# Designing a minibinder against a DUF5348 protein

The target is a DUF5348 domain-containing protein from Chloroflexota.

Target sequence, possibly a single domain of the protein: MEAVECRSDTEYAERPLSLLWQGQRYEIAEIFSRWRGPGEKGFCVKTVNGLAFELTYQEISDDWHVRPI

Starting binder: NLEEKKKIIKENLLKNMSLGKKIGVKIDDESVEDNVEKMGKLSVKDVEKVFEAHLRFMEKRIKKLKDPKERKKLMKEFKKGWKEFVKKLKKLQ

Folding the sequences together gives this model.
Amino acid sequence: MEAVECRSDTEYAERPLSLLWQGQRYEIAEIFSRWRGPGEKGFCVKTVNGLAFELTYQEISDDWHVRPI
Amino acid sequence: NLEEKKKIIKENLLKNMSLGKKIGVKIDDESVEDNVEKMGKLSVKDVEKVFEAHLRFMEKRIKKLKDPKERKKLMKEFKKGWKEFVKKLKKLQ
Repeated sequence: MEAVECRSDTEYAERPLSLLWQGQRYEIAEIFSRWRGPGEKGFCVKTVNGLAFELTYQEISDDWHVRPI
Repeated sequence: NLEEKKKIIKENLLKNMSLGKKIGVKIDDESVEDNVEKMGKLSVKDVEKVFEAHLRFMEKRIKKLKDPKERKKLMKEFKKGWKEFVKKLKKLQ
């Protein structure tokens, strides 16, 4: 199952901290791109161990999607 | 050449930010210079994949525009900019 842990800020899904992909948890070291529009937020991140992922959050369904880069 | 790579990244990022404003999308609106620096450290392949994520998101929003004339115009502008960007990136390899 794909999941993203976010900082508890003024708005959910503003700053991802870690991600779950293929049963493994990865800590996010950098966010090097982000975008947002109606009903969706997206991020390109680099993990501490050097992997890169695209994360998208669908606000209506409250679902995260994780895709390796 | 890192400086040329960063110049190409920044040009494409600014184009995507400008187009995003036209369709209600915000891209990297907090820290352009910082994100350009971070992307400069990625391989050319990985840079392309970052902007492919922008491409997928932006195309989806353009396709939802109701005015077919505006939809065509913006899609054409976006695809042209993407082709120019990829061409410039591949010259760095």

All structures and binding outcomes here are computed predictions, not measurements.

## The binder's loop and second helix

The first step is Lys26Asp. Binder Lys26 forms a backbone hydrogen bond with target Arg36 and lies against it, bringing two positive charges together. Given Lys26Asp, the model expects essentially unaltered binding. Aspartate keeps the backbone bond and adds a salt bridge, perhaps too exposed to water to count for much. The starting design remains the incumbent, the best so far and the basis for the next substitution.

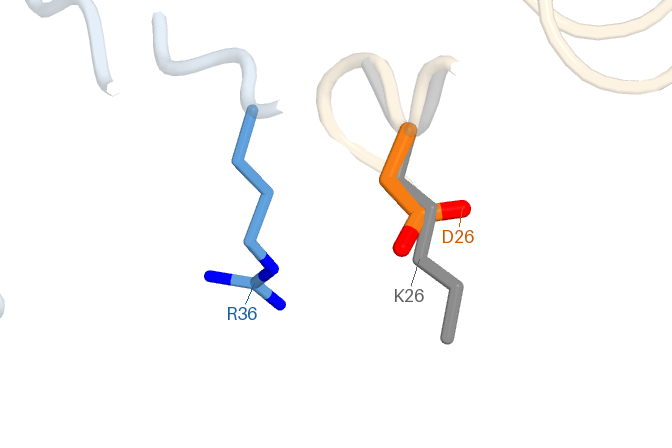
Lys26Asp beside target Arg36, with the old side chain gray, the new one orange and target residues blue. Dashes in these pictures mark polar contacts in a single prediction; the description keeps to bonds found in a majority of the models.

Asp34Glu lengthens a residue in the binder's second helix that has no steady target contact. Per the model, it probably leaves recognition intact. Glutamate finds no lasting partner either, and Asp34 stays.

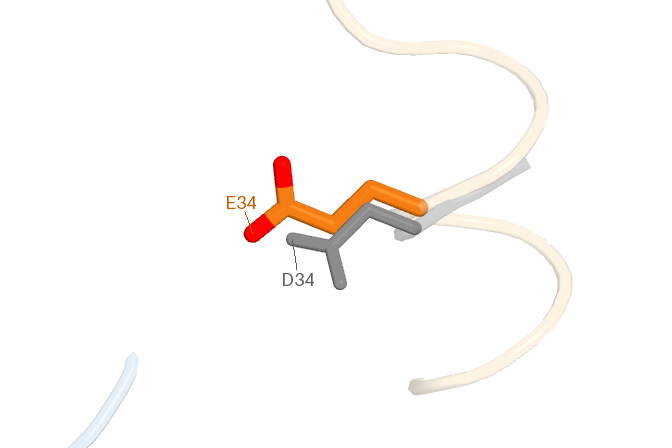
Asp34Glu, with no target residue near enough to draw.

Consider Asp28Tyr, in the loop, where the aspartate rests on target Ser33 and hydrogen-bonds to both that serine and the backbone of Arg34. Predicted binding worsens. The variant cannot be placed on the target with confidence, so blaming lost hydrogen bonds is only a guess.

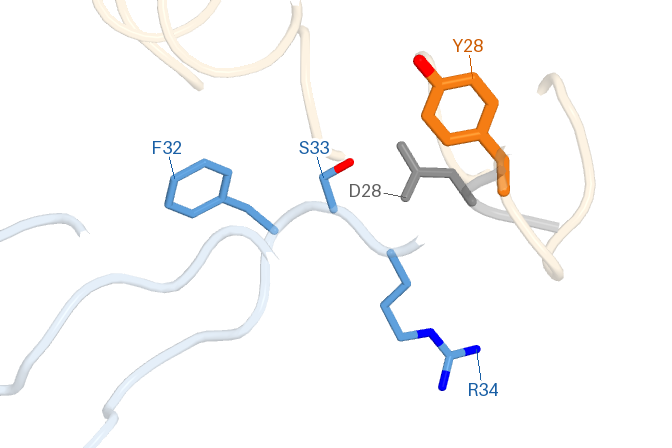
Asp28Tyr with target Phe32, Ser33 and Arg34.

## The binder's third helix

Arg61His replaces an arginine that leans on target Pro38. This variant is predicted to bind more tightly than the incumbent, and takes its place. Histidine still touches Pro38, while binder Val25 gains contact with target Gly37 and binder Asp46 with target Ile69. The salt bridge from binder Glu30 to target Arg34 disappears. A more compact side chain may let the binder settle better against the target.

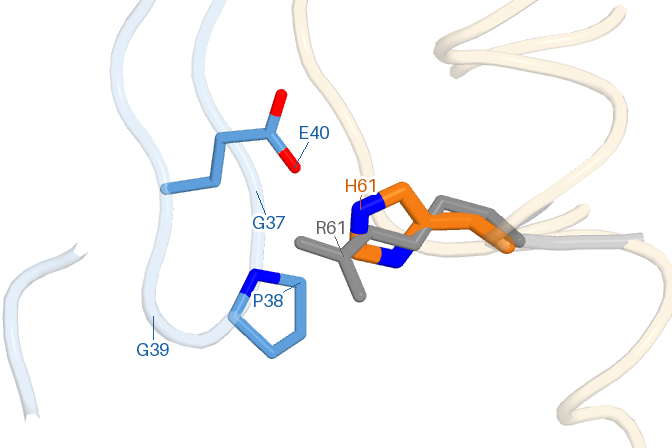
Arg61His with target Gly37, Pro38, Gly39 and Glu40.

Phe57Pro removes an aromatic ring that spans target Trp35, Arg36, Gly37 and Glu40. From what the model says, it likely diminishes binding sharply. Proline reaches only Trp35, and binder Val25 shifts from target Gly37 to Trp35. The lost surface probably matters, as may proline's tendency to disrupt a helix.

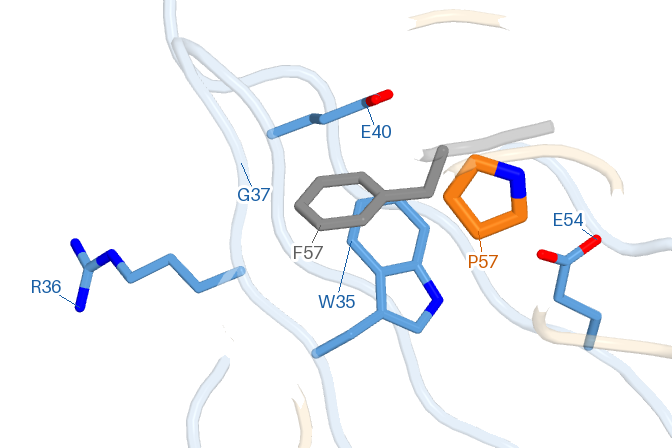
Phe57Pro with target Trp35, Arg36, Gly37, Glu40 and Glu54.

His54Arg alters a residue that hydrogen-bonds to target Ser33 and sits against Trp35. With this substitution, modelled binding weakens. Arginine keeps both contacts, and binder His61 gains others, but binder Asn35 and Lys38 come off target Phe32 and binder Val25 leaves target Gly37. The longer side chain may be nudging the interface out of position.

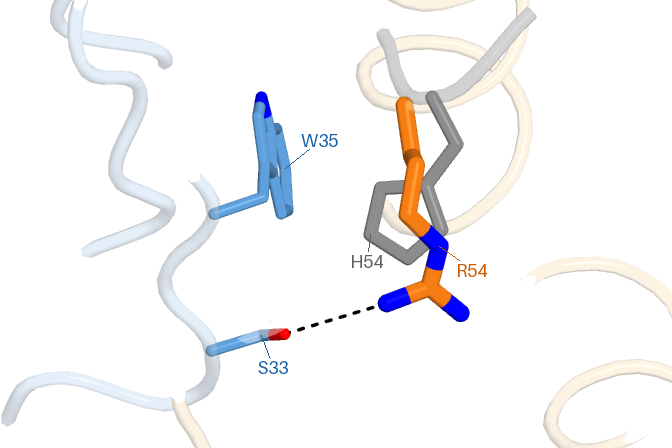
His54Arg with target Ser33 and Trp35.

Asp46Gln removes a negative charge that touches Ile69, the last residue of the target chain. Given this change, the model expects improved binding, and Arg61His/Asp46Gln becomes the incumbent. Glutamine holds on to Ile69 and binder Val50 now joins it, although binder Lys38 loses a hydrogen bond to the backbone of target Ile31. A neutral amide plausibly suits the hydrophobic isoleucine better than a carboxylate does.

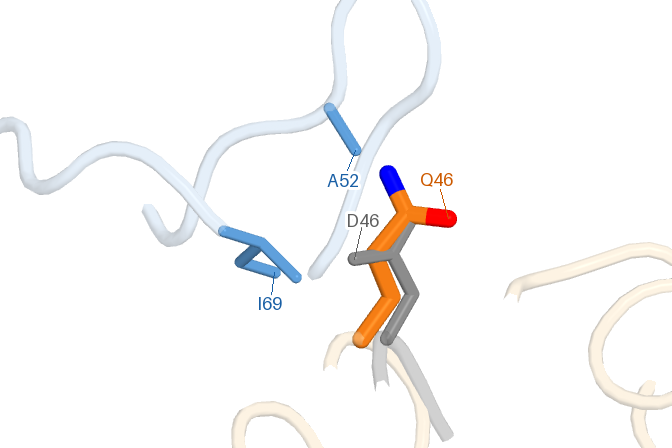
Asp46Gln with target Ala52 and Ile69.

## Around target Phe32 and Arg36

Lys38Phe replaces a second-helix lysine lying across target Glu30 and Phe32. Per the model, recognition probably stays about the same. The ring keeps both contacts and also reaches target Lys46, but the added contact apparently offers no net gain. The lysine is retained.

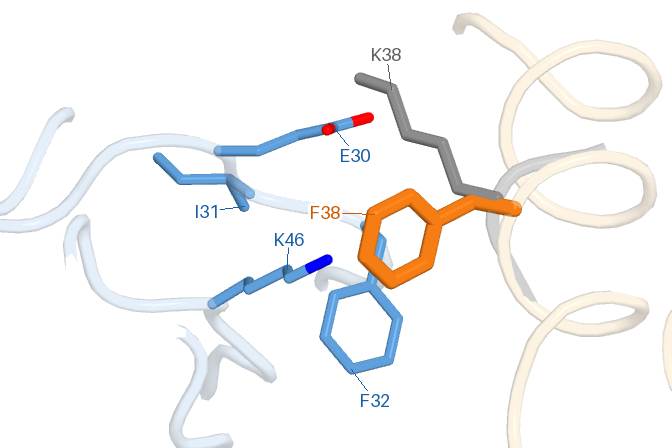
Lys38Phe with target Glu30, Ile31, Phe32 and Lys46.

Consider Lys26Asp again, now on the updated incumbent, where the lysine still pairs its backbone with target Arg36. The substitution tends to leave predicted binding alone and is not kept. The salt bridge forms again and the backbone bond persists, suggesting that the pairing matters more here than the charge.

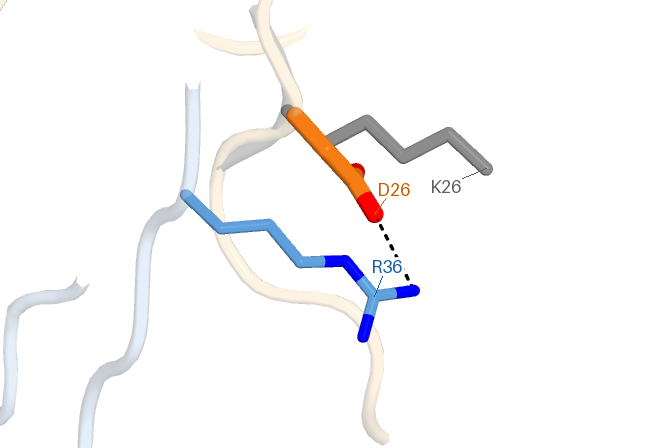
Lys26Asp on the updated incumbent, beside target Arg36.

Val50Thr puts a hydroxyl on a third-helix residue that touches target Phe32, Cys44 and Ile69. The variant is computed to bind about as tightly as the incumbent, which stands. Threonine, similar in shape to valine, keeps Phe32 and Cys44 but loses Ile69. Binder Lys38 regains its hydrogen bond to target Ile31, possibly offsetting the loss.

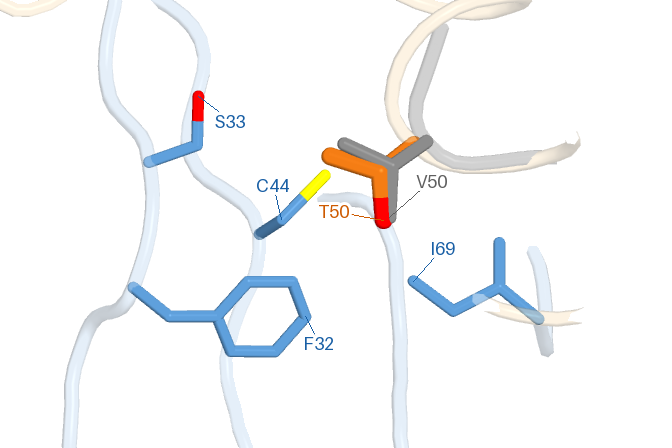
Val50Thr with target Phe32, Ser33, Cys44 and Ile69.

## Along the target strand from Ser33 to Gly37

Val25Met lengthens the loop residue that rests on target Gly37. From what the model says, it likely diminishes binding. Methionine contacts target Trp35 instead, and binder Val50 loses target Ile69. Glycine has no side chain, so a short valine may fit against it more neatly.

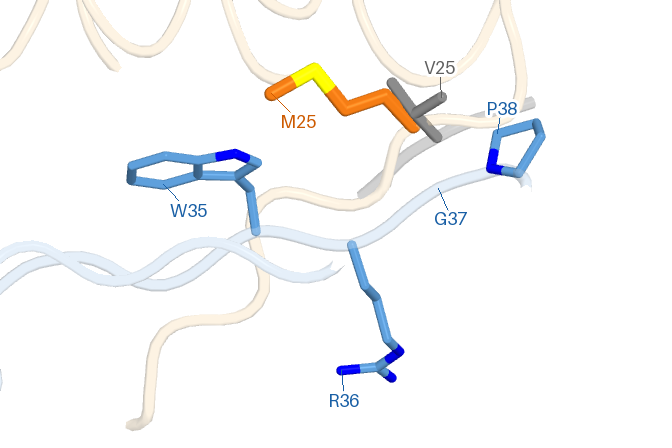
Val25Met with target Trp35, Arg36, Gly37 and Pro38.

Phe57Ala deletes the ring covering target Trp35, Arg36, Gly37 and Glu40. With alanine, predicted binding weakens. Only the Trp35 contact survives at this position, and binder Val25 parts from target Gly37. Since alanine is comfortable in a helix, the result suggests that the ring itself contributes.

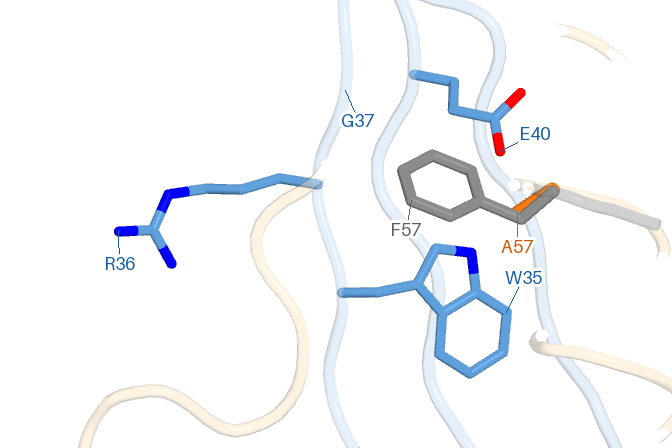
Phe57Ala with target Trp35, Arg36, Gly37 and Glu40.

Asp28Tyr returns on the current incumbent, whose aspartate still hydrogen-bonds to target Ser33 and Arg34. The model expects greatly diminished binding. Tyrosine touches Ser33 and preserves the backbone pairing with Arg34, but the other hydrogen bonds to these residues vanish. Binder Val25, Asn35 and Gln46 also lose their packing. The small carboxylate seems to anchor the loop in a way a bulky ring cannot.

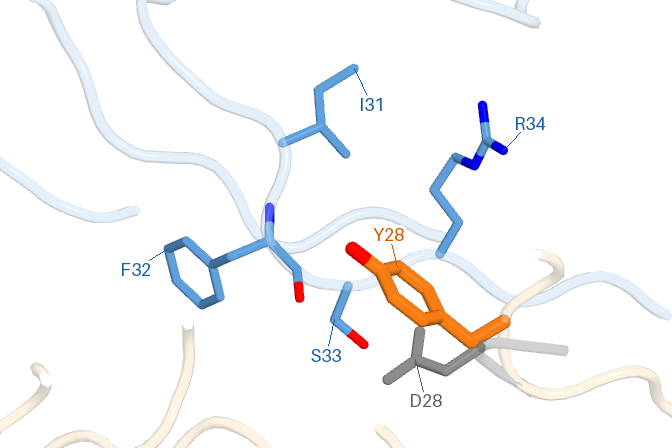
Asp28Tyr with target Ile31, Phe32, Ser33 and Arg34.

Phe57Pro is also repeated, again taking the ring off target Trp35, Arg36, Gly37 and Glu40. Per the model, it probably impairs recognition severely. Proline keeps just Trp35, while binder Val25, Asn35 and Gln46 lose their packing against target Gly37, Phe32 and Ile69, respectively. The penalty exceeds alanine's, consistent with helix strain on top of the missing ring.

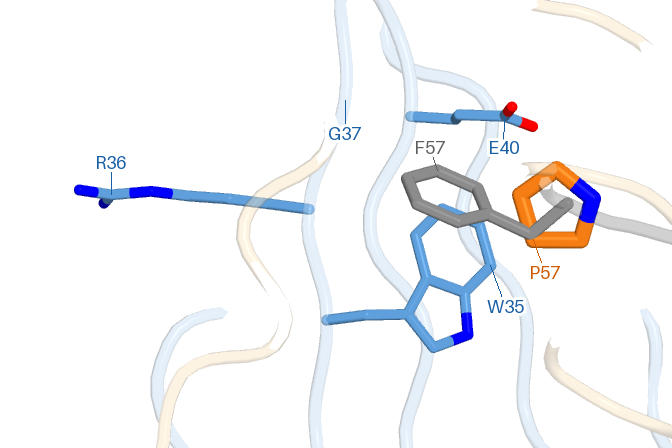
Phe57Pro with target Trp35, Arg36, Gly37 and Glu40.

Consider Phe57Tyr, which adds only a hydroxyl to the ring lying on those same Trp35, Arg36, Gly37 and Glu40 residues of the target. Modelled binding becomes far worse. Tyrosine retains most of the packing and trades the Gly37 contact for a hydrogen bond to its backbone. These contacts do not explain so large a drop, though accommodating a polar group in a snug site may be costly.

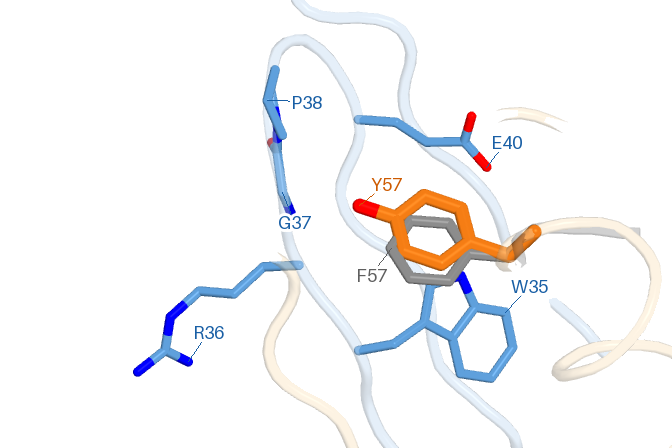
Phe57Tyr with target Trp35, Arg36, Gly37, Pro38 and Glu40.

Val25Arg places a long, charged side chain where valine meets target Gly37. This variant is predicted to bind far less tightly than the incumbent. Like methionine, arginine moves onto target Trp35. Binder Asp28 also loses its packing on target Ser33 and a hydrogen bond to the Arg34 backbone. Extra length, perhaps compounded by positive charge near target Arg36, appears to unsettle the loop.

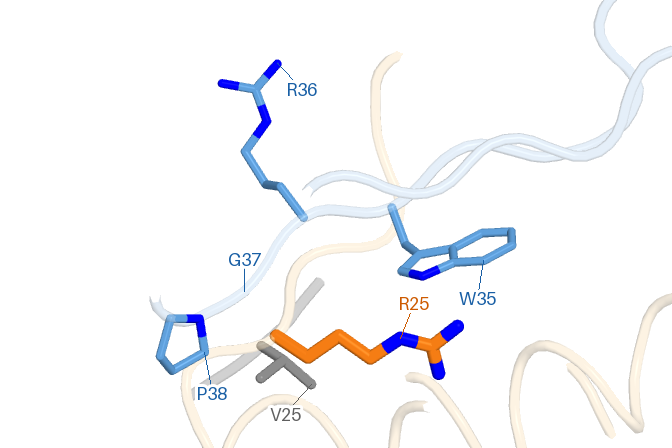
Val25Arg with target Trp35, Arg36, Gly37 and Pro38.

## The whole interface

The best design is Arg61His/Asp46Gln. Its interface is modelled with confidence, and it is predicted to bind far better than the starting design.

Final binder: NLEEKKKIIKENLLKNMSLGKKIGVKIDDESVEDNVEKMGKLSVKQVEKVFEAHLRFMEKHIKKLKDPKERKKLMKEFKKGWKEFVKKLKKLQ

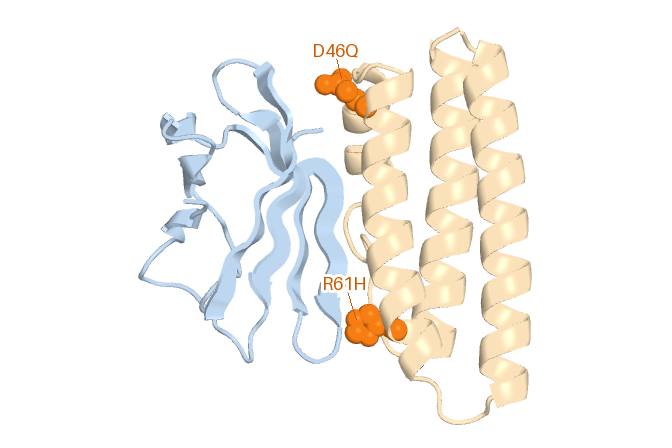
The final complex, with the target pale blue, the binder pale orange and the binder's Gln46 and His61 side chains as orange spheres.

The predictions favor a binder that holds the target's Phe32 to Gly37 stretch with both a loop and helices. In the loop, positions 26 and 28 pair their backbones with target Arg36 and Arg34. Position 26 accepts either charge, whereas 28 favors hydrogen-bonding aspartate over tyrosine, and 25 favors compact valine against target Gly37.

On the third helix, the favored set is phenylalanine at 57 across target Trp35 to Gly37, histidine at 54 by target Ser33, histidine at 61 near target Gly37 and Pro38, and neutral glutamine at 46 by target Ile69. Around target Phe32 there is some latitude, with lysine or phenylalanine serving at binder position 38 and valine or threonine at 50.

The predictions argue against long side chains at binder position 25, tyrosine at 28, arginine at 54 or 61, and alanine, proline or even tyrosine at 57. Overall they seem to favor close fit, since an added salt bridge or hydrogen bond does not by itself improve expected binding.